# Reading a nanobody interface, side chain by side chain

Our target is a nucleotidyltransferase substrate binding protein-like protein from Bacillota, or possibly one domain of it: MVDAGVVQQKLQQLERYLRQLEKHKNAKALELEQDLDLAWIVEHGLQLSIQVVLDIGTHILAEEGITVDEYSDIFGELAKLGVLPEKFARDISGMAGFRNILVHEYGKVDMEKVADIMKNHLDDFRQFARYVIKYIGWSF

Our starting binder is a 116-residue nanobody: QLQLVESGGGLVQAGGSLRLSCTASGSAFRMGWFRQGPGKEREFVAYINVRSGRTYYADSVKGRFTISRDNAKNTLYLQMNSLKSEDTAVYYCAADPPDDIDETVWGKGTRVTVSS

Computed backbone of the complex, before any changes:
């Protein structure tokens, strides 16, 4: 059964990251391209936030006896378990791929996409958290 | 609006069996049973993922209770075997609708009393 304490600690960490990211919610692609310090804060904050989401997903799947070969499979498996609605899981399915881009120093990060995520998609992390809290409430 | 109607509660002696039913008026992606014993908080009993058919149980009921669903009747069942006095509770059907924005839908509950 899922350890609620572990999940809650990870969700608190996620909220701390999101609060920092929200300070820069309206950063535009040009600003991110021209201000190295801002770009580092936003890119690293997004990478860390996505990693928390993937870590929680992997933990839930592991407690249910499910292993995945790739991070991209996590959201589909969570939907099969009922942790996430299928539509939401599809809507955020690109998160794992985007995290891989942020991690690799050889990949070019698309600052238009970063700016779009910052402006329009930070709530996806909080929505994920809400579904996880709802799910673990059924298991206790 | 999704609505849930439970039935099948009653008085049964320890060691006995009882089957609860819950009919849903609409779609859900998971359905389950919770219970609230006297002076206790509501606790999870079992659920089924409607889409995959996977079932999940609280440790206290595993091996004794079986959750199942009849898709044609849109009806959830809880078969309760080897009943114990600690199983005495109001049993609530619960469902999460496909939109899943906020609200688990709850039935009104059905009382199960296990006499020793």
């Amino acid at each position: 059964m899922v350890d609620a304490g572990v999940v809650q600690q990870k969700l608190q960490q996620l909220e701390r990251y999101l609060r920092q990211l929200e300070k820069h919610k309206n950063a535009k692609a040009l600003e991110l391209e021209q201000d190295l310090d801002l770009a580092w804060i936003v890119e690293h904050g997004l990478q860390l936030s996505i990693q928390v989401v993937l870590d929680i997903g992997t933990h839930i799947l592991a407690e249910e006896g499910i292993t995945v070969d790739e991070y991209s499979d996590i959201f589909g498996e969570l939907a099969k378990l009922g942790v996430l609605p299928e539509k939401f899981a599809r809507d955020i399915s690109g998160m794992a791929g985007f995290r891989n881009i942020l991690v690799h120093e050889y990949g070019k990060v698309d600052m238009e996409k970063v700016a779009d995520i910052m402006k329009n998609h930070l709530d996806d992390f909080r929505q994920f958290a809400r579904y996880v809290i709802k799910y673990i409430g059924w298991s206790f | 609006q999704l609505q849930l109607v439970e039935s099948g509660g009653g008085l049964v002696q320890a060691g006995g069996s009882l089957r609860l039913s819950c009919t849903a008026s609409g779609s859900a992606f998971r359905m389950g049973w919770f219970r609230q014993g006297p002076g206790k908080e509501r606790e999870f009993v079992a659920y089924i993922n409607v889409r995959s058919g996977r079932t999940y149980y609280a440790d206290s009921v595993k091996g004794r209770f079986t959750i199942s669903r009849d898709n044609a009747k849109n009806t959830l069942y809880l078969q309760m075997n080897s009943l114990k006095s600690e199983d005495t509770a109001v049993y609530y059907c619960a469902a999460d609708p496909p939109d899943d924005i906020d609200e688990t839908v709850w039935g009104k509950g059905t009382r199960v009393t296990v006499s020793s």

Let's look at the site. The target offers a helical face bearing Lys134, Tyr135, Trp138 and Ser139, and nearby, Leu81 leads into a loop with Gly82 and Pro85. From here on, residues are the nanobody's unless I assign them to the target, and numbering is sequential, with no antibody scheme. Nothing here is measured in a lab: every structure and outcome is a computed prediction.

## 1. p.Tyr47Met, p.Asp100Arg and p.Glu103Trp

Tyr47 hydrogen-bonds to the target's Tyr135 and Leu81 backbone and lies against its Trp138. Asp100 rests on target Pro85, and Glu103 grazes target Lys134. The prediction for this mutant is severely impaired binding. No reliable pose emerges. Losing the tyrosine's hydrogen bonds may contribute, but we cannot separate the edits.

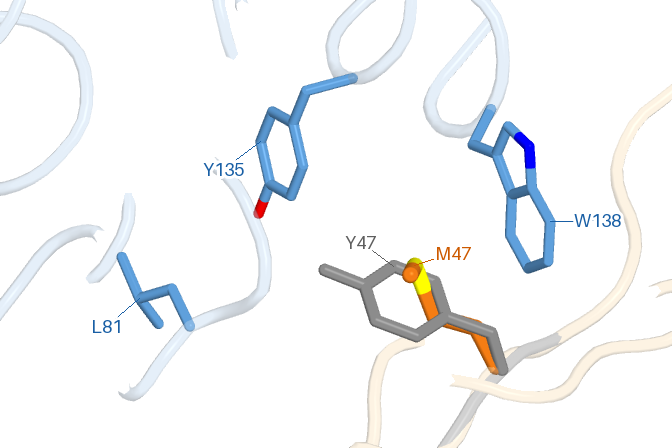
Here is p.Tyr47Met laid onto the earlier pose, old side chain gray, new one orange, and target Leu81, Tyr135 and Trp138 blue. Here and below, any dashes link polar atoms that lie close in one sampled model; some don't hold up in repeat predictions, and the text doesn't count them.

## 2. p.Phe29Ile

Phe29 sits against Gly82 in the target's loop. This mutant is predicted to perform worse than the current lead, still our starting design. Its placement is uncertain, so contacts cannot tell us why.

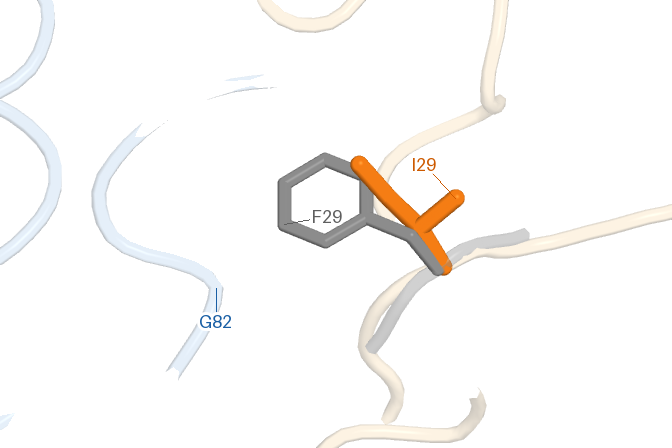
We see p.Phe29Ile laid onto the earlier pose, beside target Gly82.

## 3. p.Arg51Tyr and p.Ala94Tyr

Arg51 forms a salt bridge with target Glu86, while Ala94 touches target Trp138. For this pair, the computed binding verdict is strongly unfavorable. We get no dependable pose. A tyrosine may overfill the space alanine occupies beside the tryptophan, though neither edit is tested alone.

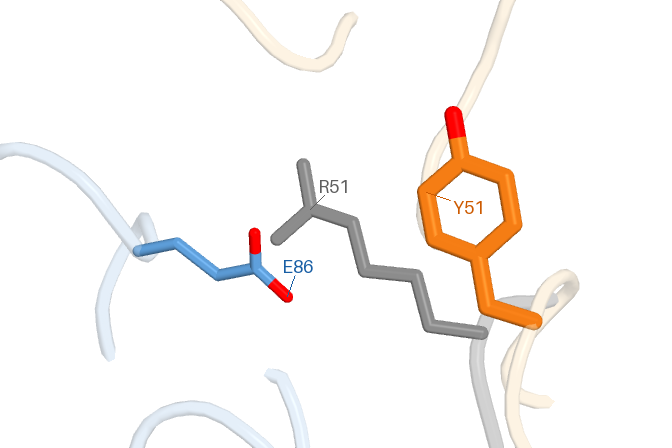
This overlay on the earlier pose shows p.Arg51Tyr with target Glu86.

## 4. p.Asp100Asn

Asp100, which leans on target Pro85, becomes a neutral amide of similar size. Predicted affinity declines sharply, and the nanobody has no clear placement. Perhaps the negative charge matters in this particular arrangement, with target Lys134 nearby, but the proline contact does not explain the loss.

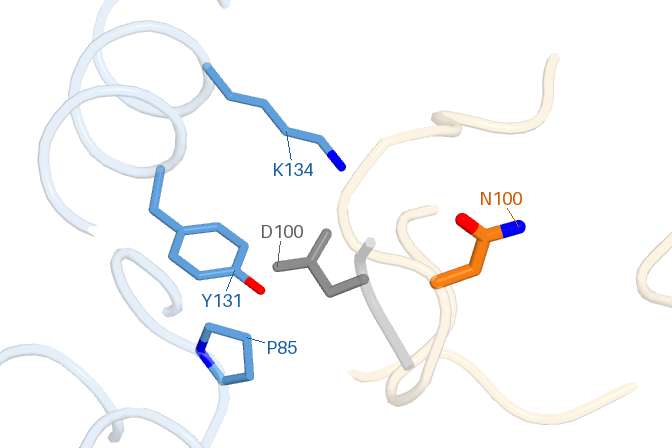
On the earlier pose, p.Asp100Asn appears with target Pro85, Tyr131 and Lys134.

## 5. p.Phe29Gly

Now the ring that meets target Gly82 is removed entirely. This edit is expected to render the nanobody a less potent binder. There is no trustworthy pose to inspect, but glycine offers no side chain for packing and may loosen the loop.

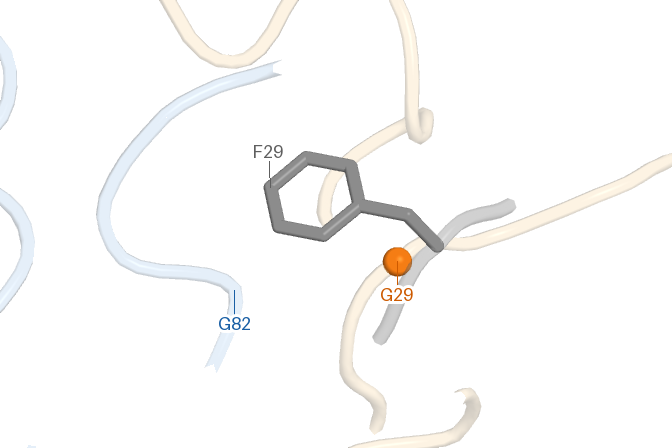
Here p.Phe29Gly is shown next to target Gly82.

## 6. p.Asp102Phe

Asp102 only brushes target Lys134. The model reports greatly impaired binding for this mutant, with no convincing pose. So faint a contact explains little, although a bulky ring may suit this basic patch less well than an acid does.

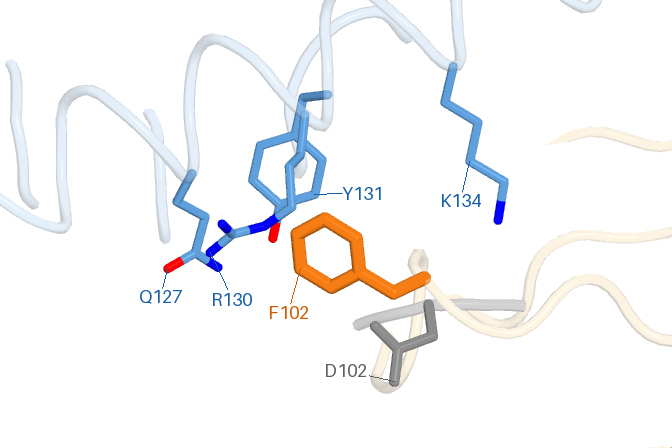
Around p.Asp102Phe are target Gln127, Arg130, Tyr131 and Lys134.

## 7. p.Arg51Tyr and p.Tyr56Arg

Arg51 pairs with target Glu86, and Tyr56 lies on target Leu81. Against the target, this mutant is predicted to outperform the current lead, so both edits carry forward.

The pose shifts. Arg56 makes a salt bridge with target Glu64 and a hydrogen bond to target Ser139, while Tyr51 has no lasting partner. Phe29 moves from the target's Gly82 onto its Leu84, Pro85 and Tyr131, and Asp96 loses its salt bridge to target Lys134. The new seating presumably outweighs the lost contacts, but neither edit can take sole credit.

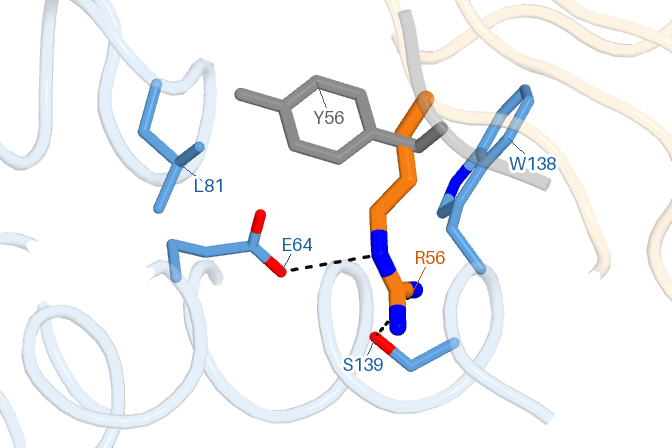
This view shows p.Tyr56Arg with target Glu64, Leu81, Trp138 and Ser139.

## 8. p.Phe29Val, p.Asp100Ser and p.Ile101Pro

Phe29 now covers target Leu84, Pro85 and Tyr131. Asp100 forms a salt bridge with target Arg130, and its backbone hydrogen-bonds to target Tyr131 and Lys134. Ile101 hardly reaches target Arg130. Looking at these edits, the predicted binding verdict is favorable, and all three join the current lead.

The nanobody moves again. Val29 meets target Gly82, Ser100 has no persistent contact, and Pro101 settles on target Pro85 and Tyr131. Elsewhere, Asn49 hydrogen-bonds to the target's Leu81 backbone and Tyr51 reaches its Lys80. Proline may stiffen its loop while taking over the surface Phe29 leaves, which could explain why positions 29 and 100 accept change here.

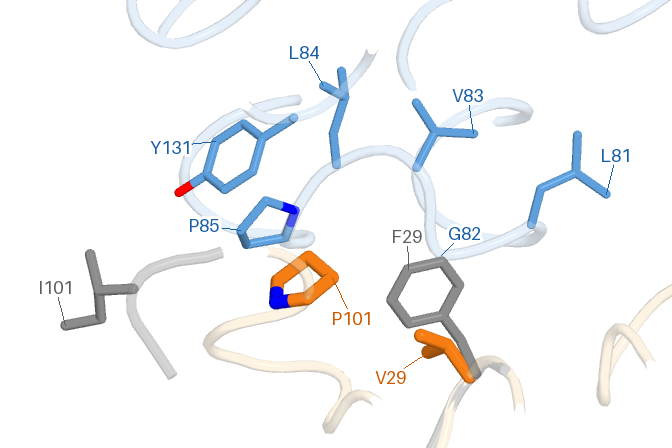
With the old binder laid onto the new pose, p.Phe29Val and p.Ile101Pro appear beside target Leu81 through Pro85 and Tyr131.

## 9. p.Tyr51Arg, p.Glu103Phe and p.Thr104Asn

Tyr51 rests on target Lys80 and Leu81. Glu103 skims target Lys134, to which Thr104 hydrogen-bonds. For this mutant, computed affinity falls steeply, and the pose is unresolved. Arginine beside target Lys80 could be repelled, but any of the edits may contribute.

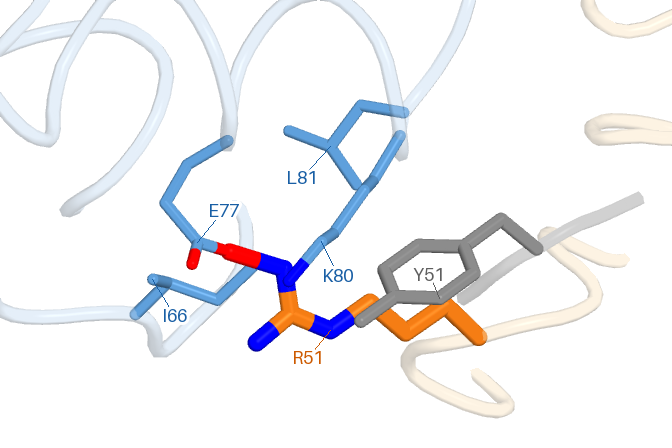
We see p.Tyr51Arg among target Ile66, Glu77, Lys80 and Leu81.

## 10. p.Arg56Leu, p.Asp102Gln and p.Thr104Phe

Arg56 hydrogen-bonds to the target's Ser139 backbone and touches its Phe140. Asp102 lies on target Tyr131, and both its backbone and Thr104 hydrogen-bond to target Lys134. Together, the edits render the nanobody a much less potent binder in the prediction.

Leu56 keeps target Phe140, Gln102 bonds to the backbone of target Val83, Tyr131 and Tyr135, and Phe104 meets target Trp138. Yet both hydrogen bonds to the lysine disappear, and Phe34 leaves the tryptophan. The new contacts seem a poor exchange.

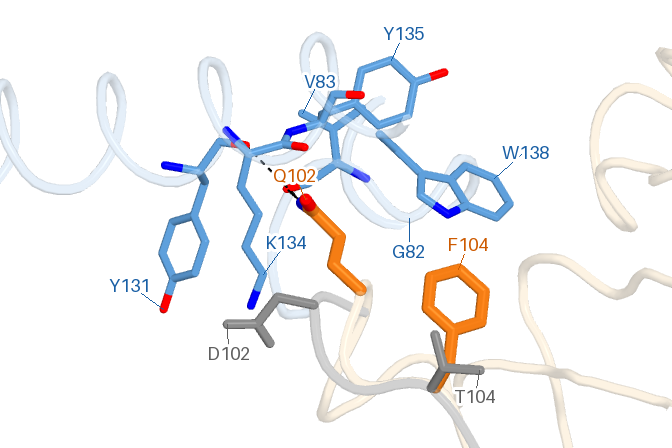
Here p.Asp102Gln and p.Thr104Phe appear with target Tyr131, Lys134, Tyr135 and Trp138, the old binder laid onto the new pose.

## 11. p.Val29Ile, p.Asn49Lys and p.Tyr51Arg

Val29 touches target Gly82, Asn49 bonds to the target's Leu81 backbone, and Tyr51 covers its Lys80 and Leu81. The model predicts badly impaired binding and finds no firm placement. Two added positive charges near target Lys80 are plausible culprits, though unproven.

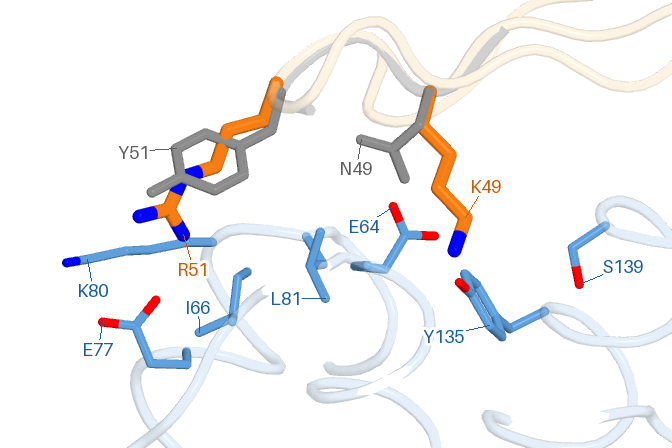
Laid onto the earlier pose, p.Tyr51Arg and p.Asn49Lys are shown with target residues including Glu77, Lys80 and Leu81.

## 12. p.Arg56Tyr

Arg56 contacts Ser139 and Phe140 at the target's C-terminal end. This mutant is predicted to perform better than the current lead, and replaces it.

Tyr56 lies against target Met1 and Glu64 and hydrogen-bonds to the glutamate. Phe44 regains target Trp138, and Arg30 bonds to the target's Tyr135 backbone, though it also nears the like charge of target Lys134. Arg54 loses its salt bridge to target Glu64. In this pose, a ring with a hydroxyl apparently fits better than arginine. Notice that this reverses an edit from mutant 7: a residue's value may depend on its surroundings.

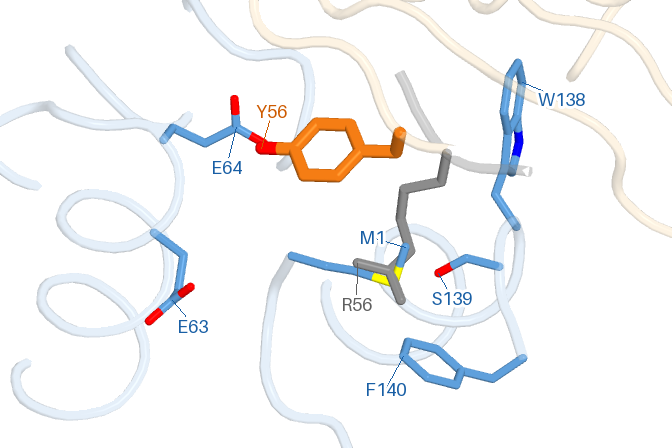
The target residues around p.Arg56Tyr include Met1, Glu64, Ser139 and Phe140.

## 13. p.Ala28Thr

Ala28 has no consistent contact with the target. Here the computed binding verdict is neutral, and the current lead stays. Thr28 finds no partner either, which probably explains the tolerance. Tyr51 loses its packing against target Glu77 at no evident cost.

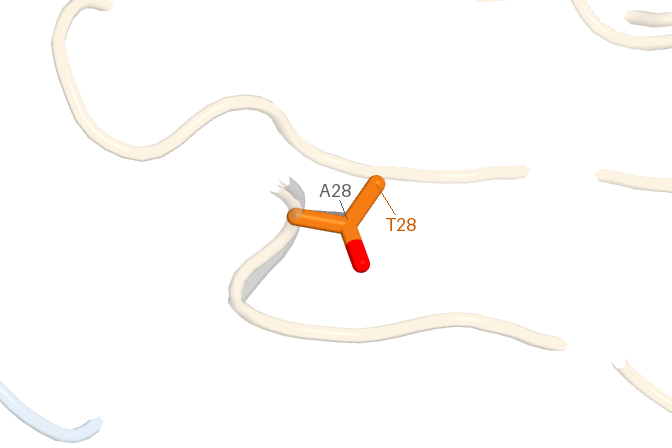
This is p.Ala28Thr, with no target residue close enough to draw.

## 14. p.Arg54Lys

Arg54 lies alongside target Glu64. For this mutant, predicted affinity holds steady, so the edit is not kept. Lys54 makes the same contact, suggesting that either long, positive side chain will serve.

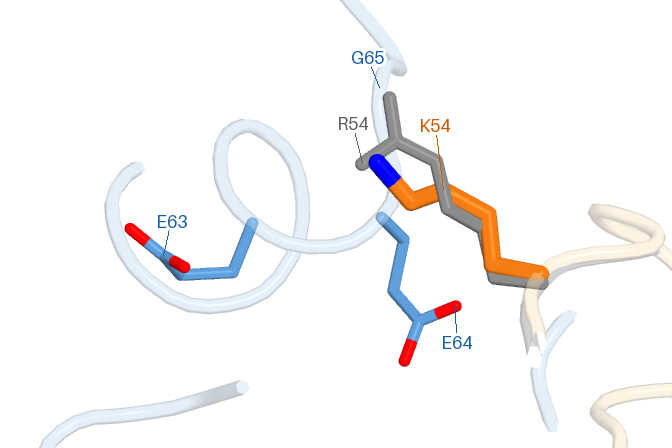
We see p.Arg54Lys beside target Glu63, Glu64 and Gly65.

## 15. p.Tyr51Arg and p.Thr104Asp

Tyr51 now nestles among target Ile66, Glu77, Lys80 and Leu81, hydrogen-bonding to the glutamate. Thr104 hydrogen-bonds to target Lys134 and Trp138. These edits are predicted to leave the binder far less potent.

Asp104 keeps the tryptophan contacts and forms a salt bridge with the lysine, whereas Arg51 touches only target Lys80. Lost packing at position 51 looks the likelier cause, although the aspartate may have its own cost.

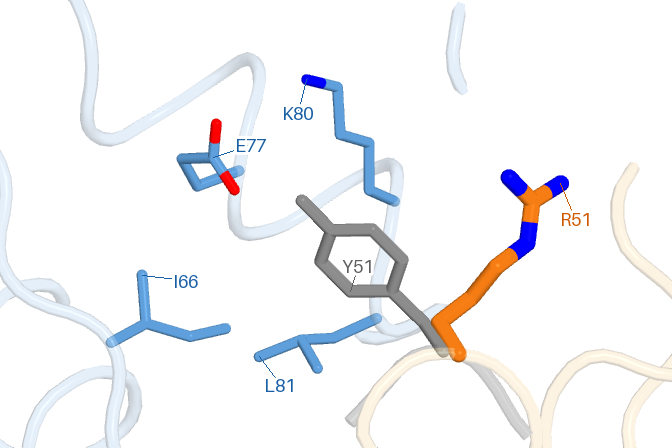
Target Ile66, Glu77, Lys80 and Leu81 frame p.Tyr51Arg.

## 16. p.Pro101Asn

Pro101 fits against the target's loop at Gly82, Leu84 and Pro85. Model output for this edit is heavily impaired binding. Asn101 turns to target Tyr131 and hydrogen-bonds there, giving up the loop, while Asp96 loses its salt bridge to target Lys134. This edit stands alone, so we can say the proline matters, probably for its rigidity and nonpolar surface.

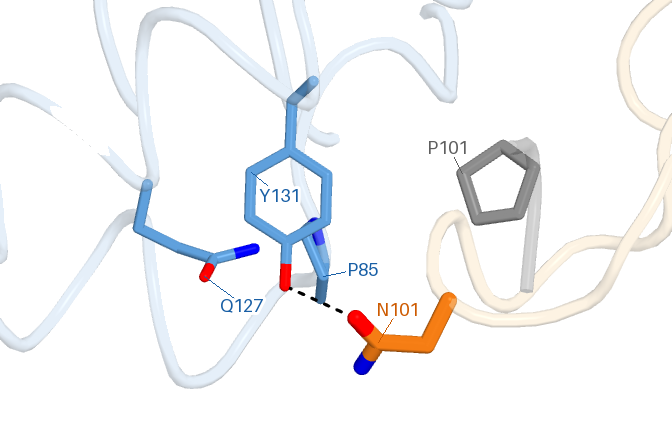
With the old binder laid onto the new pose, p.Pro101Asn appears near target Pro85, Gln127 and Tyr131.

## 17. p.Tyr51Arg and p.Asp96Val

Tyr51 spans target Ile66, Glu77, Lys80 and Leu81. Asp96 pairs with target Lys134 and touches target Trp138. This mutant is predicted to perform far worse than the current lead.

Arg51 gains a salt bridge to target Glu77 but sits close to the positive target Lys80. Val96 still meets the tryptophan but cannot pair with a lysine, and Phe44 loses that tryptophan. Both edits may upset the local charge balance.

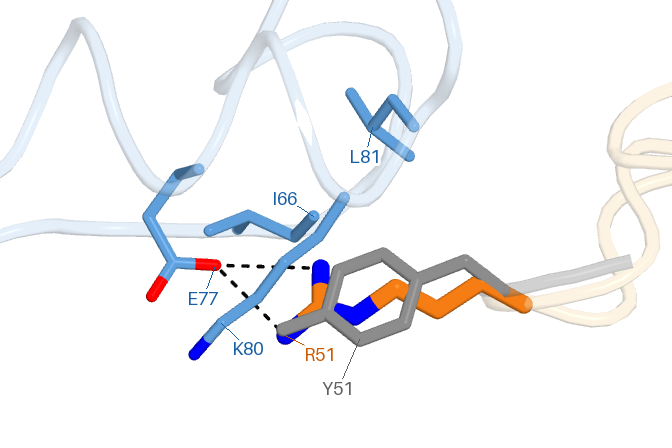
Here p.Tyr51Arg is drawn with target Ile66, Glu77, Lys80 and Leu81.

## 18. p.Arg54Glu and p.Tyr56Arg

Arg54 and Tyr56 both contact target Glu64, the tyrosine also hydrogen-bonding to it and touching target Met1. For this pair, the modelled binding verdict is very unfavorable. Glu54 puts one acid beside another, and Arg56 rests on target Met1 and Ser139 without engaging the glutamate. Repulsion and the missing hydrogen bond may both contribute.

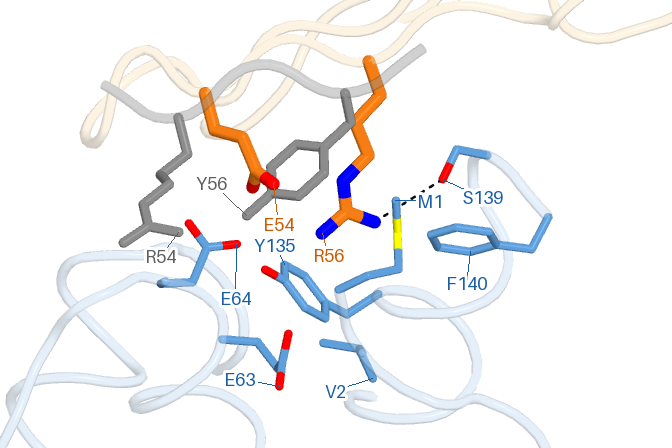
We see p.Tyr56Arg and p.Arg54Glu with target residues including Met1, Glu63, Glu64 and Ser139.

## What this target wants

The best design overall is mutant 12, with this sequence: QLQLVESGGGLVQAGGSLRLSCTASGSAVRMGWFRQGPGKEREFVAYINVYSGRTYYADSVKGRFTISRDNAKNTLYLQMNSLKSEDTAVYYCAADPPDSPDETVWGKGTRVTVSS

It differs from the start by p.Phe29Val, p.Arg51Tyr, p.Asp100Ser and p.Ile101Pro. Its predicted binding is far better, with moderate confidence in the modelled interface.

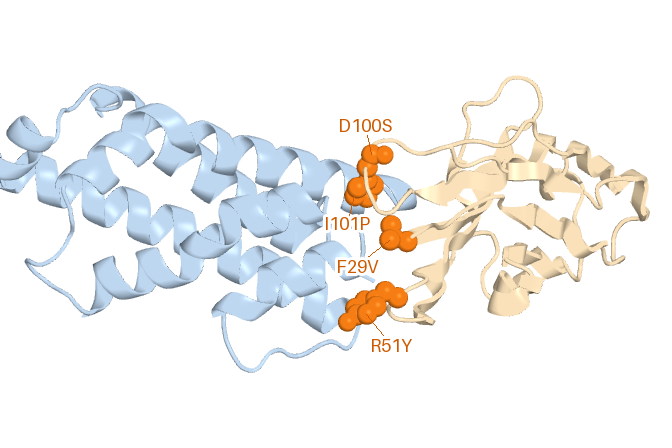
The whole complex shows the target in pale blue and the nanobody in pale orange, with side chains that differ from the start as orange spheres.

So what do the predictions favor? First, a cradle for target Trp138, built from Arg30, Phe34, Phe44, Tyr47, a small Ala94, Asp96 and Thr104. The last two also give target Lys134 an acid and a hydrogen-bonding partner. None of these is edited alone, so that advice rests on contacts and combined edits.

Second, they favor compact, nonpolar packing on the target's loop from Gly82 to Pro85. Pro101 has the clearest support, with Val29 alongside it and Asp102 on nearby target Tyr131.

Third, they favor tyrosines that both pack and hydrogen-bond to a glutamate: Tyr56 at target Glu64, and Tyr51 at target Glu77. A single edit supports Tyr56. Every return to Arg51 fares far worse, but always alongside other edits. Position 54 accepts arginine or lysine, and position 28 alanine or threonine.

The predictions disfavor asparagine at 101 and, in the starting design, phenylalanine at 102, asparagine at 100, and isoleucine or glycine at 29. More tentatively, they argue against bulk at 94, positive charge beside target Lys80 and negative charge beside target Glu64. And an added hydrogen bond or salt bridge need not improve predicted binding when existing packing is lost along the way.